# A minibinder against a Bacteroidota tautomerase family protein

The target was a tautomerase family protein from Bacteroidota, possibly a single domain of it: MVEELTTIALKIEGLPDTDFVRSTAWTYIHEYEAENVFKGGRPQNANGITVEISVFKGGLDFDRKGKLIESFTHVIQKNTQNRMPIYILIKEFETEDWGVLGKRITLDELFNPTHTKPI

The starting design was a 90-residue minibinder: NKVRVIEIHLFLNSSIALAKRAIEMIKKSPGGKKKLKKFLRRFLRSLFELNEEAIEAELADSGDKERRERMIREAREIIEELERELDAID

This is the structural model for those sequences.
Amino acid sequence: MVEELTTIALKIEGLPDTDFVRSTAWTYIHEYEAENVFKGGRPQNANGITVEISVFKGGLDFDRKGKLIESFTHVIQKNTQNRMPIYILIKEFETEDWGVLGKRITLDELFNPTHTKPI
Amino acid sequence: NKVRVIEIHLFLNSSIALAKRAIEMIKKSPGGKKKLKKFLRRFLRSLFELNEEAIEAELADSGDKERRERMIREAREIIEELERELDAID
């Protein structure tokens, strides 16, 4: 399942499926016992999957986000034993809000109309 | 039965996709391309440096020198291709 989700994400982003590019897609699975999950403030003995996808703003357009939601839902449905609610959440971040080894990158100059306009 | 939350982090992937979109935006710009190309080249350099540092940190103790070198080479090839596309803009 996870490998298939990764492959689809790379395809939708228009990226080559190389060892490097694939390695940049990190997936974490958090499992909770159904009785420790609360709906309306009450524990429920139910199934469910939420996918939270974290990306930089501007890398995916409206149509690609839609394809990502649809394709991920289909992969999850194909790989689950029971019918369950499937939620897909796309979370967009500014590049300066992401730190790697204490460093960050900035794109504001490229997309800032004051700095990028012709003189 | 269990409830799952699947977190998928695509930050480096989406930074490459963002760079591709920025190249297309520069191609369509009516003017100021030289300044825009300079800023995007700086971004690409920073992106590659972060990717190289991340690869070396991830694989520091693996002992798989061939995989480390391959991943750095593949990262460089992607950035160099983007730089060639950027340089081809008149």
């Amino acid at each position: 399942m996870v490998e298939e989700l990764t492959t689809i994400a790379l395809k939708i982003e228009g990226l080559p499926d190389t060892d490097f590019v694939r390695s940049t897609a990190w997936t974490y699975i958090h499992e909770y016992e159904a009785e420790n999950v609360f709906k309306g403030g009450r524990p429920q003995n139910a199934n469910g999957i939420t996918v939270e996808i974290s990306v930089f703003k501007g890398g995916l357009d409206f149509d690609r986000k839609g394809k990502l939601i649809e394709s991920f839902t289909h992969v999850i449905q194909k790989n689950t034993q029971n019918r369950m609610p499937i939620y897909i959440l796309i979370k967009e971040f500014e590049t300066e809000d992401w730190g790697v080894l204490g460093k960050r990158i900035t794109l504001d100059e490229l997309f800032n109309p004051t700095h990028t306009k012709p003189i | 039965n269990k409830v799952r939350v699947i977190e998928i982090h695509l930050f480096l992937n989406s930074s490459i996709a963002l760079a591709k979109r920025a190249i297309e935006m520069i191609k369509k710009s009516p003017g100021g391309k030289k300044k825009l190309k300079k800023f995007l080249r700086r971004f690409l350099r920073s992106l590659f440096e972060l990717n190289e540092e991340a690869i070396e940190a991830e694989l520091a103790d693996s002992g798989d020198k061939e995989r480390r070198e391959r991943m750095i080479r593949e990262a460089r090839e992607i950035i160099e291709e983007l730089e060639r596309e950027l340089d081809a803009i008149d």

The binder's strand lay between two target strands, making backbone hydrogen bonds along W26 to Y32 on one side and T50 to S54 on the other. Its first helix met the target around L15, F56 and W98, its second ran past the target's L101 to L110, and its third reached the target's D19 and F20. Every structure and outcome here was computed, and none was measured.

## The strand and the flanking helices

The opening trial made two replacements, V to A at position 5 and E to P at position 74, and predicted binding deteriorated. In the binder's strand, A5 kept its backbone bond to the target's H30 but lost valine's contacts with Y32 and E52. In the third helix, P74 gave up hydrogen bonds to the backbone of the target's D19 and F20, and proline also tends to disrupt helices. Either replacement could have been responsible.

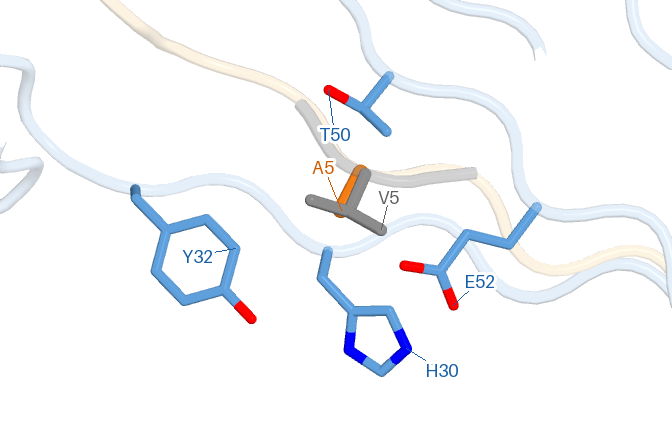
V to A at position 5 near the target's H30, Y32 and E52, with the old side chain gray, the new one orange and target residues blue. Here and below, any dashes link polar atoms that lie close in one sampled model; the description keeps to bonds found in a majority of the models.

With R to Q at position 4 and F to Y at position 39, the binder was expected to bind about as tightly as the current lead, still the starting design. Q4 traded a salt bridge to the target's E31 for a hydrogen bond and preserved the strand pairing. In the second helix, Y39 rested against the target's E109 as phenylalanine had. That particular salt bridge seemed dispensable.

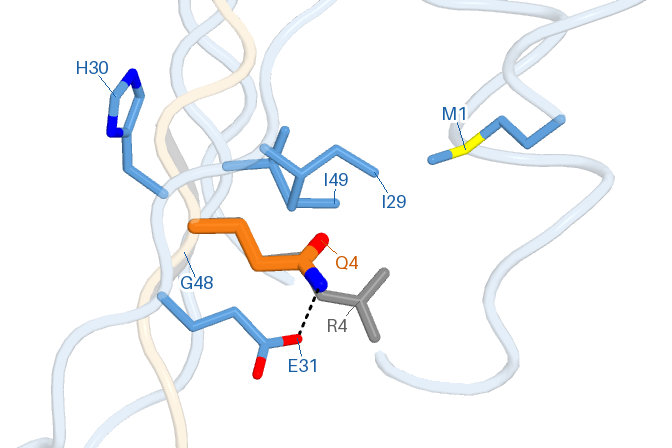
R to Q at position 4, with the target's H30, E31 and G48.

For G to I at position 32, F to L at position 43 and E to M at position 53, modelled binding strength was lower than for the current lead. Loop position 32 had no lasting target contact either way. In the second helix, the smaller L43 kept the target's L107 but lost I105, while M53 reached the target's L101 but gave up a salt bridge to K103. Both losses were plausible causes.

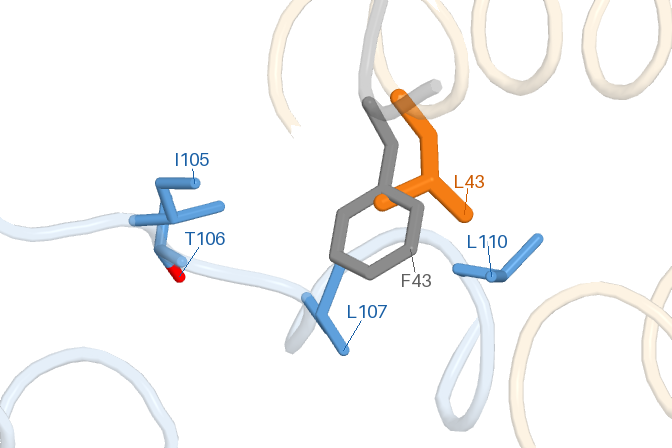
F to L at position 43, with the target's I105, L107 and L110.

## Around the first helix

Applied together, F to M at position 11, I to F at position 16 and I to L at position 78 were predicted to be beneficial. M11 met the same target residues as phenylalanine: S54, V55, F56, F93 and W98. The larger F16 kept the target's L15 and added F20, while L78, in the third helix, contacted P16 instead of F20. Better hydrophobic fit was a reasonable inference, though no replacement could be credited alone. All three entered the current lead.

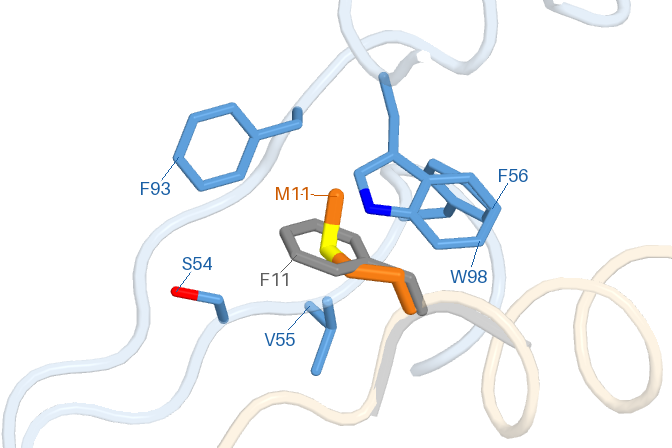
F to M at position 11, with the target's V55, F56, F93 and W98.

After L to T at position 10, L to I at position 47 and R to N at position 70, computed binding deteriorated. In the loop following the binder's strand, T10 added a hydrogen bond to the target's S54 backbone but lost leucine's hydrophobic contacts with I53 and V55. Position 47 only grazed the target's I105 either way, and N70 lost a salt bridge to the target's D19. The new bond apparently could not offset the losses.

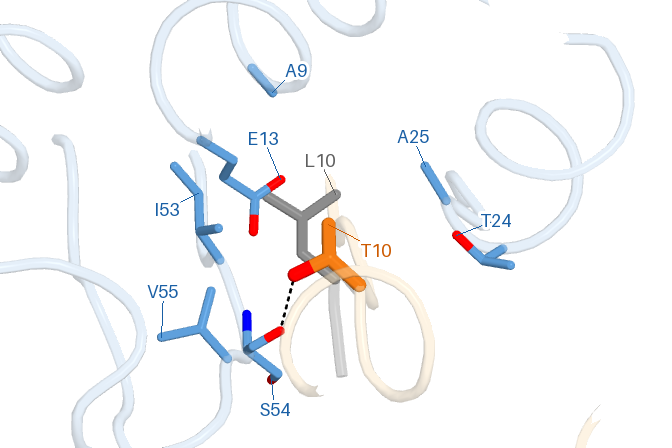
L to T at position 10, with the target's A25, I53, S54 and V55.

The variant with L to E at position 18 and E to D at position 74 was predicted to bind less tightly than the current lead. L18 had nestled against the target's G58, L107 and F111, whereas glutamate kept only L107 and brought charge into nonpolar surroundings. The shorter D74 stayed near the target's T18 and F20, but without the hydrogen bonds to the target's backbone.

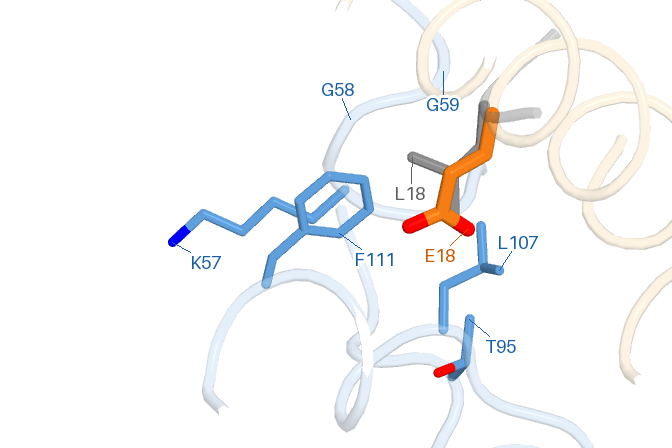
L to E at position 18, with the target's G58, L107 and F111.

## The second helix and its neighbours

For K to R at position 35 and A to V at position 54, modelled binding strength was higher than for the current lead. Position 35 had no persistent target contact before or after, and position 54 merely brushed the target's V100 and L101 in both forms. Valine offered more nonpolar surface, but the contacts did not explain the gain. Both replacements were carried forward.

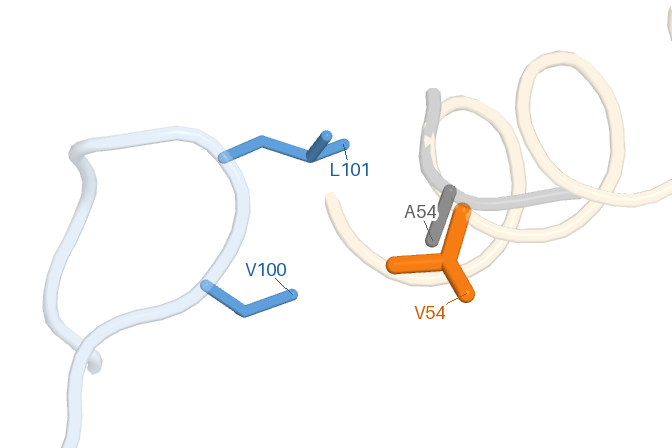
A to V at position 54, with the target's V100 and L101.

Together, R to A at position 21, F to W at position 39 and E to K at position 74 were predicted to be detrimental. A21 removed a positive charge near the target's R64, but also lost contact with G59. W39 gained a hydrogen bond to the target's E109. K74 lost the bonds to the target's backbone, and the binder's R67 lost its salt bridge to D19. The losses seemingly outweighed the gains.

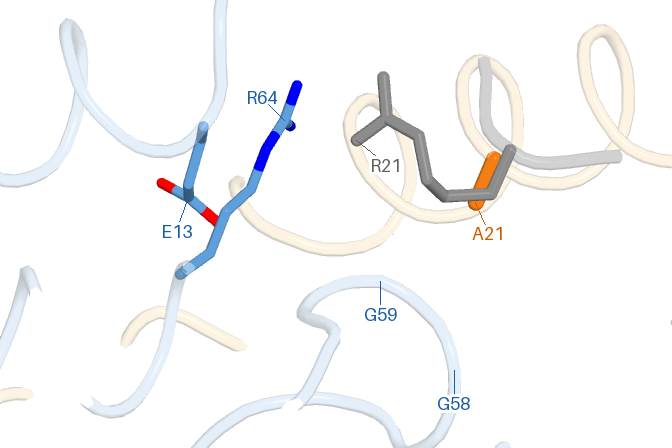
R to A at position 21, with the target's G58, G59 and R64.

## The loop after the strand and the target's F20 region

Following L to Y at position 10 and L to V at position 12, predicted binding deteriorated. Y10 kept leucine's partners and also reached the target's A9 and F72, while V12 still touched the target's T24 and W98. Contacts alone did not account for this. Tyrosine may have been too bulky, or valine less comfortable in the first helix.

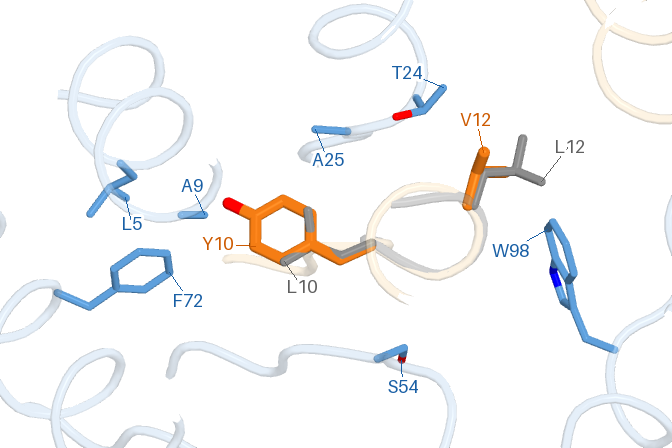
L to Y at position 10 and L to V at position 12, with the target's A9, T24, F72 and W98.

With K to H at position 20, L to W at position 47 and R to Y at position 67, the binder was expected to bind less tightly than the current lead. H20 lost faint contacts with the target's E13 to L15. W47 met the target's F20, where leucine had skimmed I105, and Y67 lay against the target's D19 without arginine's salt bridge. The cause could not be isolated.

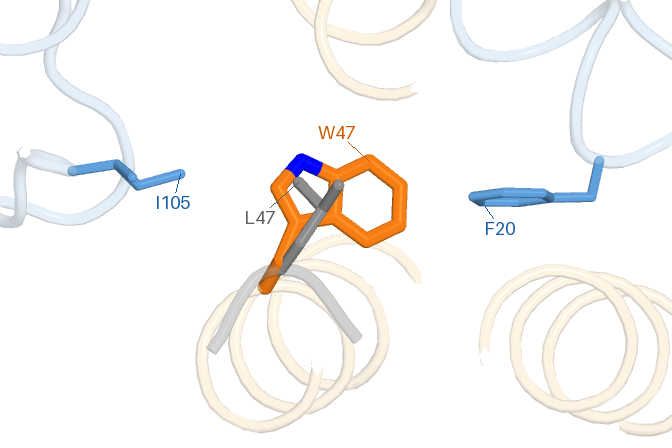
L to W at position 47, with the target's F20 and I105.

For N to Q at position 13 and E to M at position 74, computed binding strength seemed level with the current lead. Q13 retained hydrogen bonds to the target's V21 and T24 and extended to E13 and L15. M74 lay against the target's D19 and F20 without hydrogen bonding, and the binder's R67 lost its salt bridge. Those polar contacts therefore looked replaceable, perhaps because new packing compensated.

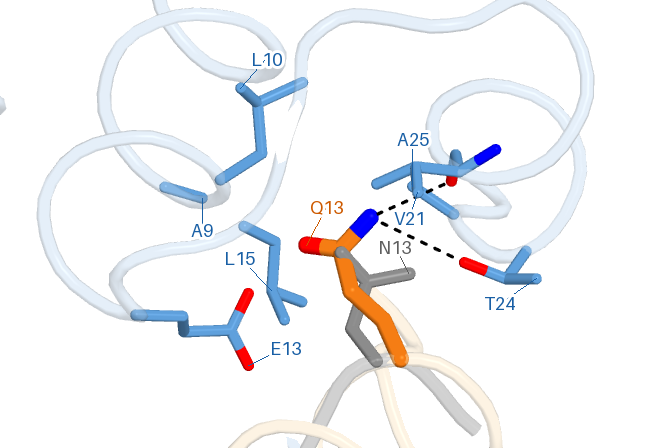
N to Q at position 13, with the target's E13, L15, V21 and T24.

## Along the strand and into the first helix

The pairing of V to A at position 5 with F to L at position 16 was predicted to be detrimental. L16 kept the target's L15 and F20. A5, however, now made its backbone bond with the target's Y32 rather than H30 and touched V37, suggesting that the strand had slipped. Both trials with alanine here fared worse, hinting that valine helped seat the strand, though neither tested it alone.

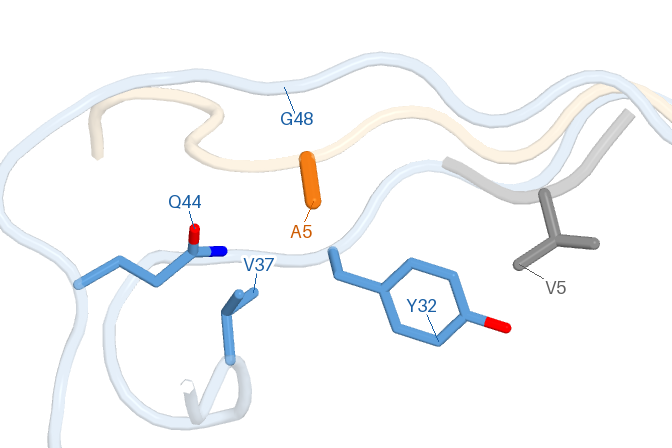
V to A at position 5, with the old binder laid onto the new pose near the target's Y32 and V37.

After L to M at position 10 and N to A at position 13, modelled binding remained comparable. M10 kept the target's A25 and I53 and the backbone bond to S54, exchanging V55 for A9. A13 lost its hydrogen bonds to the target's V21 and T24. A flexible hydrophobic residue appeared acceptable at position 10, and the asparagine's bonds did not seem essential.

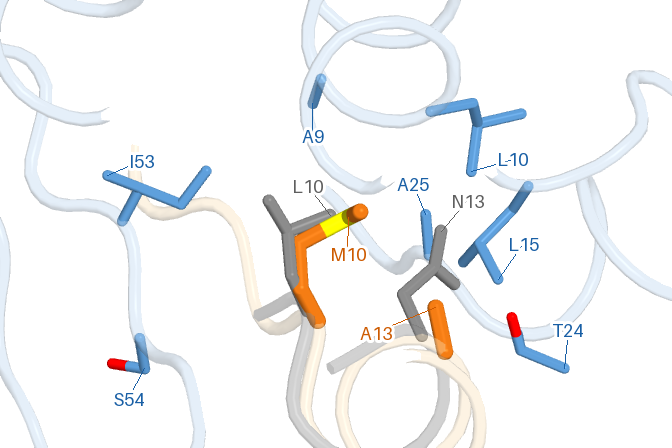
L to M at position 10 and N to A at position 13, with the target's A9, T24, A25 and I53.

The variant with E to G at position 7 and L to Y at position 10 was predicted to bind less tightly than the current lead. G7 kept its backbone bond to the target's Y28 and removed a like charge near E52, but lost side-chain contacts with Y28 and H30. Glycine also tends to loosen strands. Y10 again added the target's A9, and again belonged to a poorer variant.

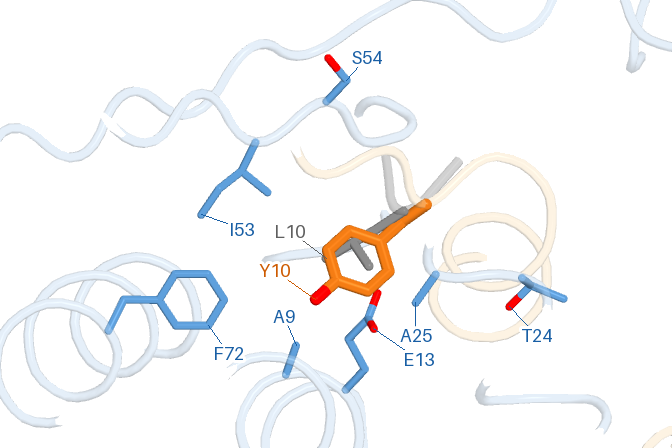
L to Y at position 10, with the target's A9, A25, I53 and S54.

## The hydrophobic faces of the helices

For M to F at position 11 and L to Y at position 78, computed binding strength was lower than for the current lead. The restored F11 touched the same target residues as methionine, and Y78 added the target's L15 to P16. The contacts offered no clear explanation, although rigid rings may have fitted less easily than the chains they replaced.

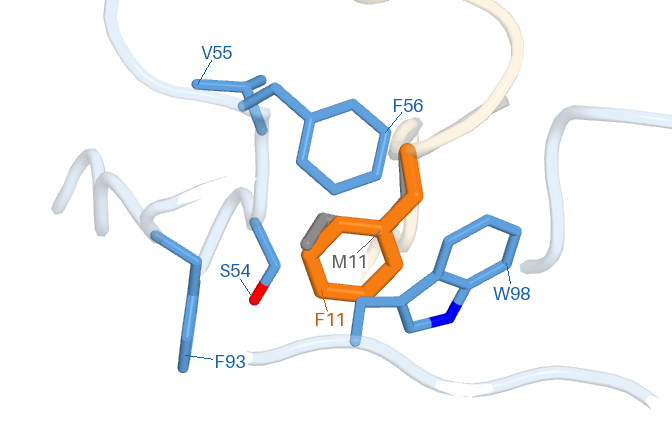
M to F at position 11, with the target's V55, F56, F93 and W98.

Applied together, F to L at position 39 and L to K at position 78 were predicted to be detrimental. L39 touched the target's E109, where phenylalanine had lightly met L110. K78 only grazed the target's L15 and P16, giving up leucine's firmer hold on P16. A charged side chain plausibly suited that nonpolar spot poorly.

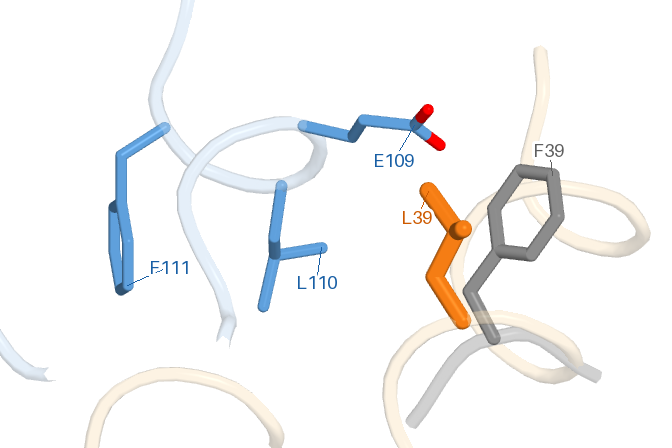
F to L at position 39, with the target's E109, L110 and F111.

After L to I at position 18 and F to Y at position 43, predicted binding improved. In the current lead, L18 had retained only the target's G58, whereas I18 also met F56 and F111. Y43 kept the target's I105 and L107 and added F111. Both replacements thus converged on the same target ring, suggesting fuller hydrophobic burial, and both were kept.

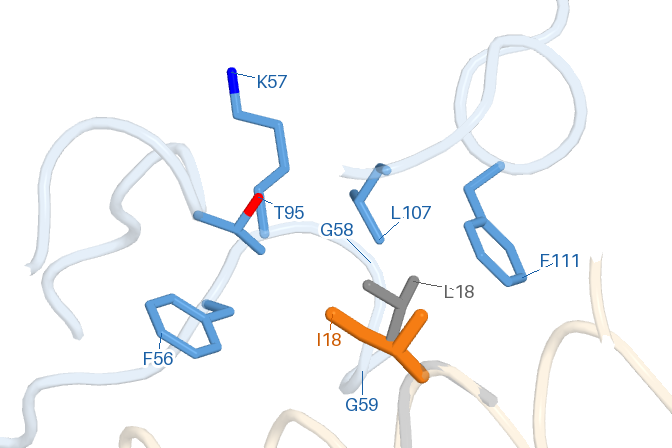
L to I at position 18, with the target's F56, G58, L107 and F111.

## The whole interface

That variant was the best overall, with far better predicted binding than the start and a confidently modelled interface. It carried M11, F16, I18, R35, Y43, V54 and L78: NKVRVIEIHLMLNSSFAIAKRAIEMIKKSPGGKKRLKKFLRRYLRSLFELNEEVIEAELADSGDKERRERMIREARELIEELERELDAID

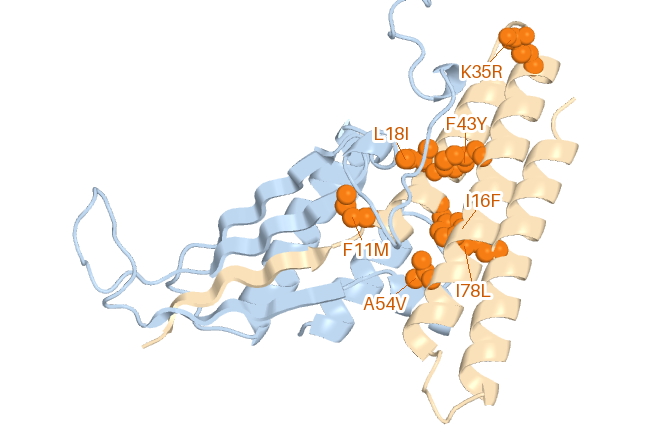
The final complex, target pale blue and binder pale orange, with side chains that differ from the start as orange spheres.

Because replacements always came in groups, the preferences at single positions remained inferences. The predictions favored an intact binder strand paired with both target strands, with V5 against the target's Y32, E7 against Y28 and H30, and hydrophobic I6 and I8 against V51. Binder position 10 suited leucine or methionine beside the target's A25 and I53.

Around that strand, the predictions favored well-fitted, largely nonpolar side chains: methionine at position 11 against the target's F93 and W98, phenylalanine at 16 against L15 and F20, isoleucine at 18 and tyrosine at 43 around F111, and leucine at 78 against P16. Polar contacts from positions 4, 13 and 74 could be traded in some combinations.

The choices to avoid, judging by the variants predicted to bind less well, were alanine at 5 or glycine at 7 in the strand, threonine or tyrosine at 10, charge at 18 or 78, and proline, aspartate or lysine at 74.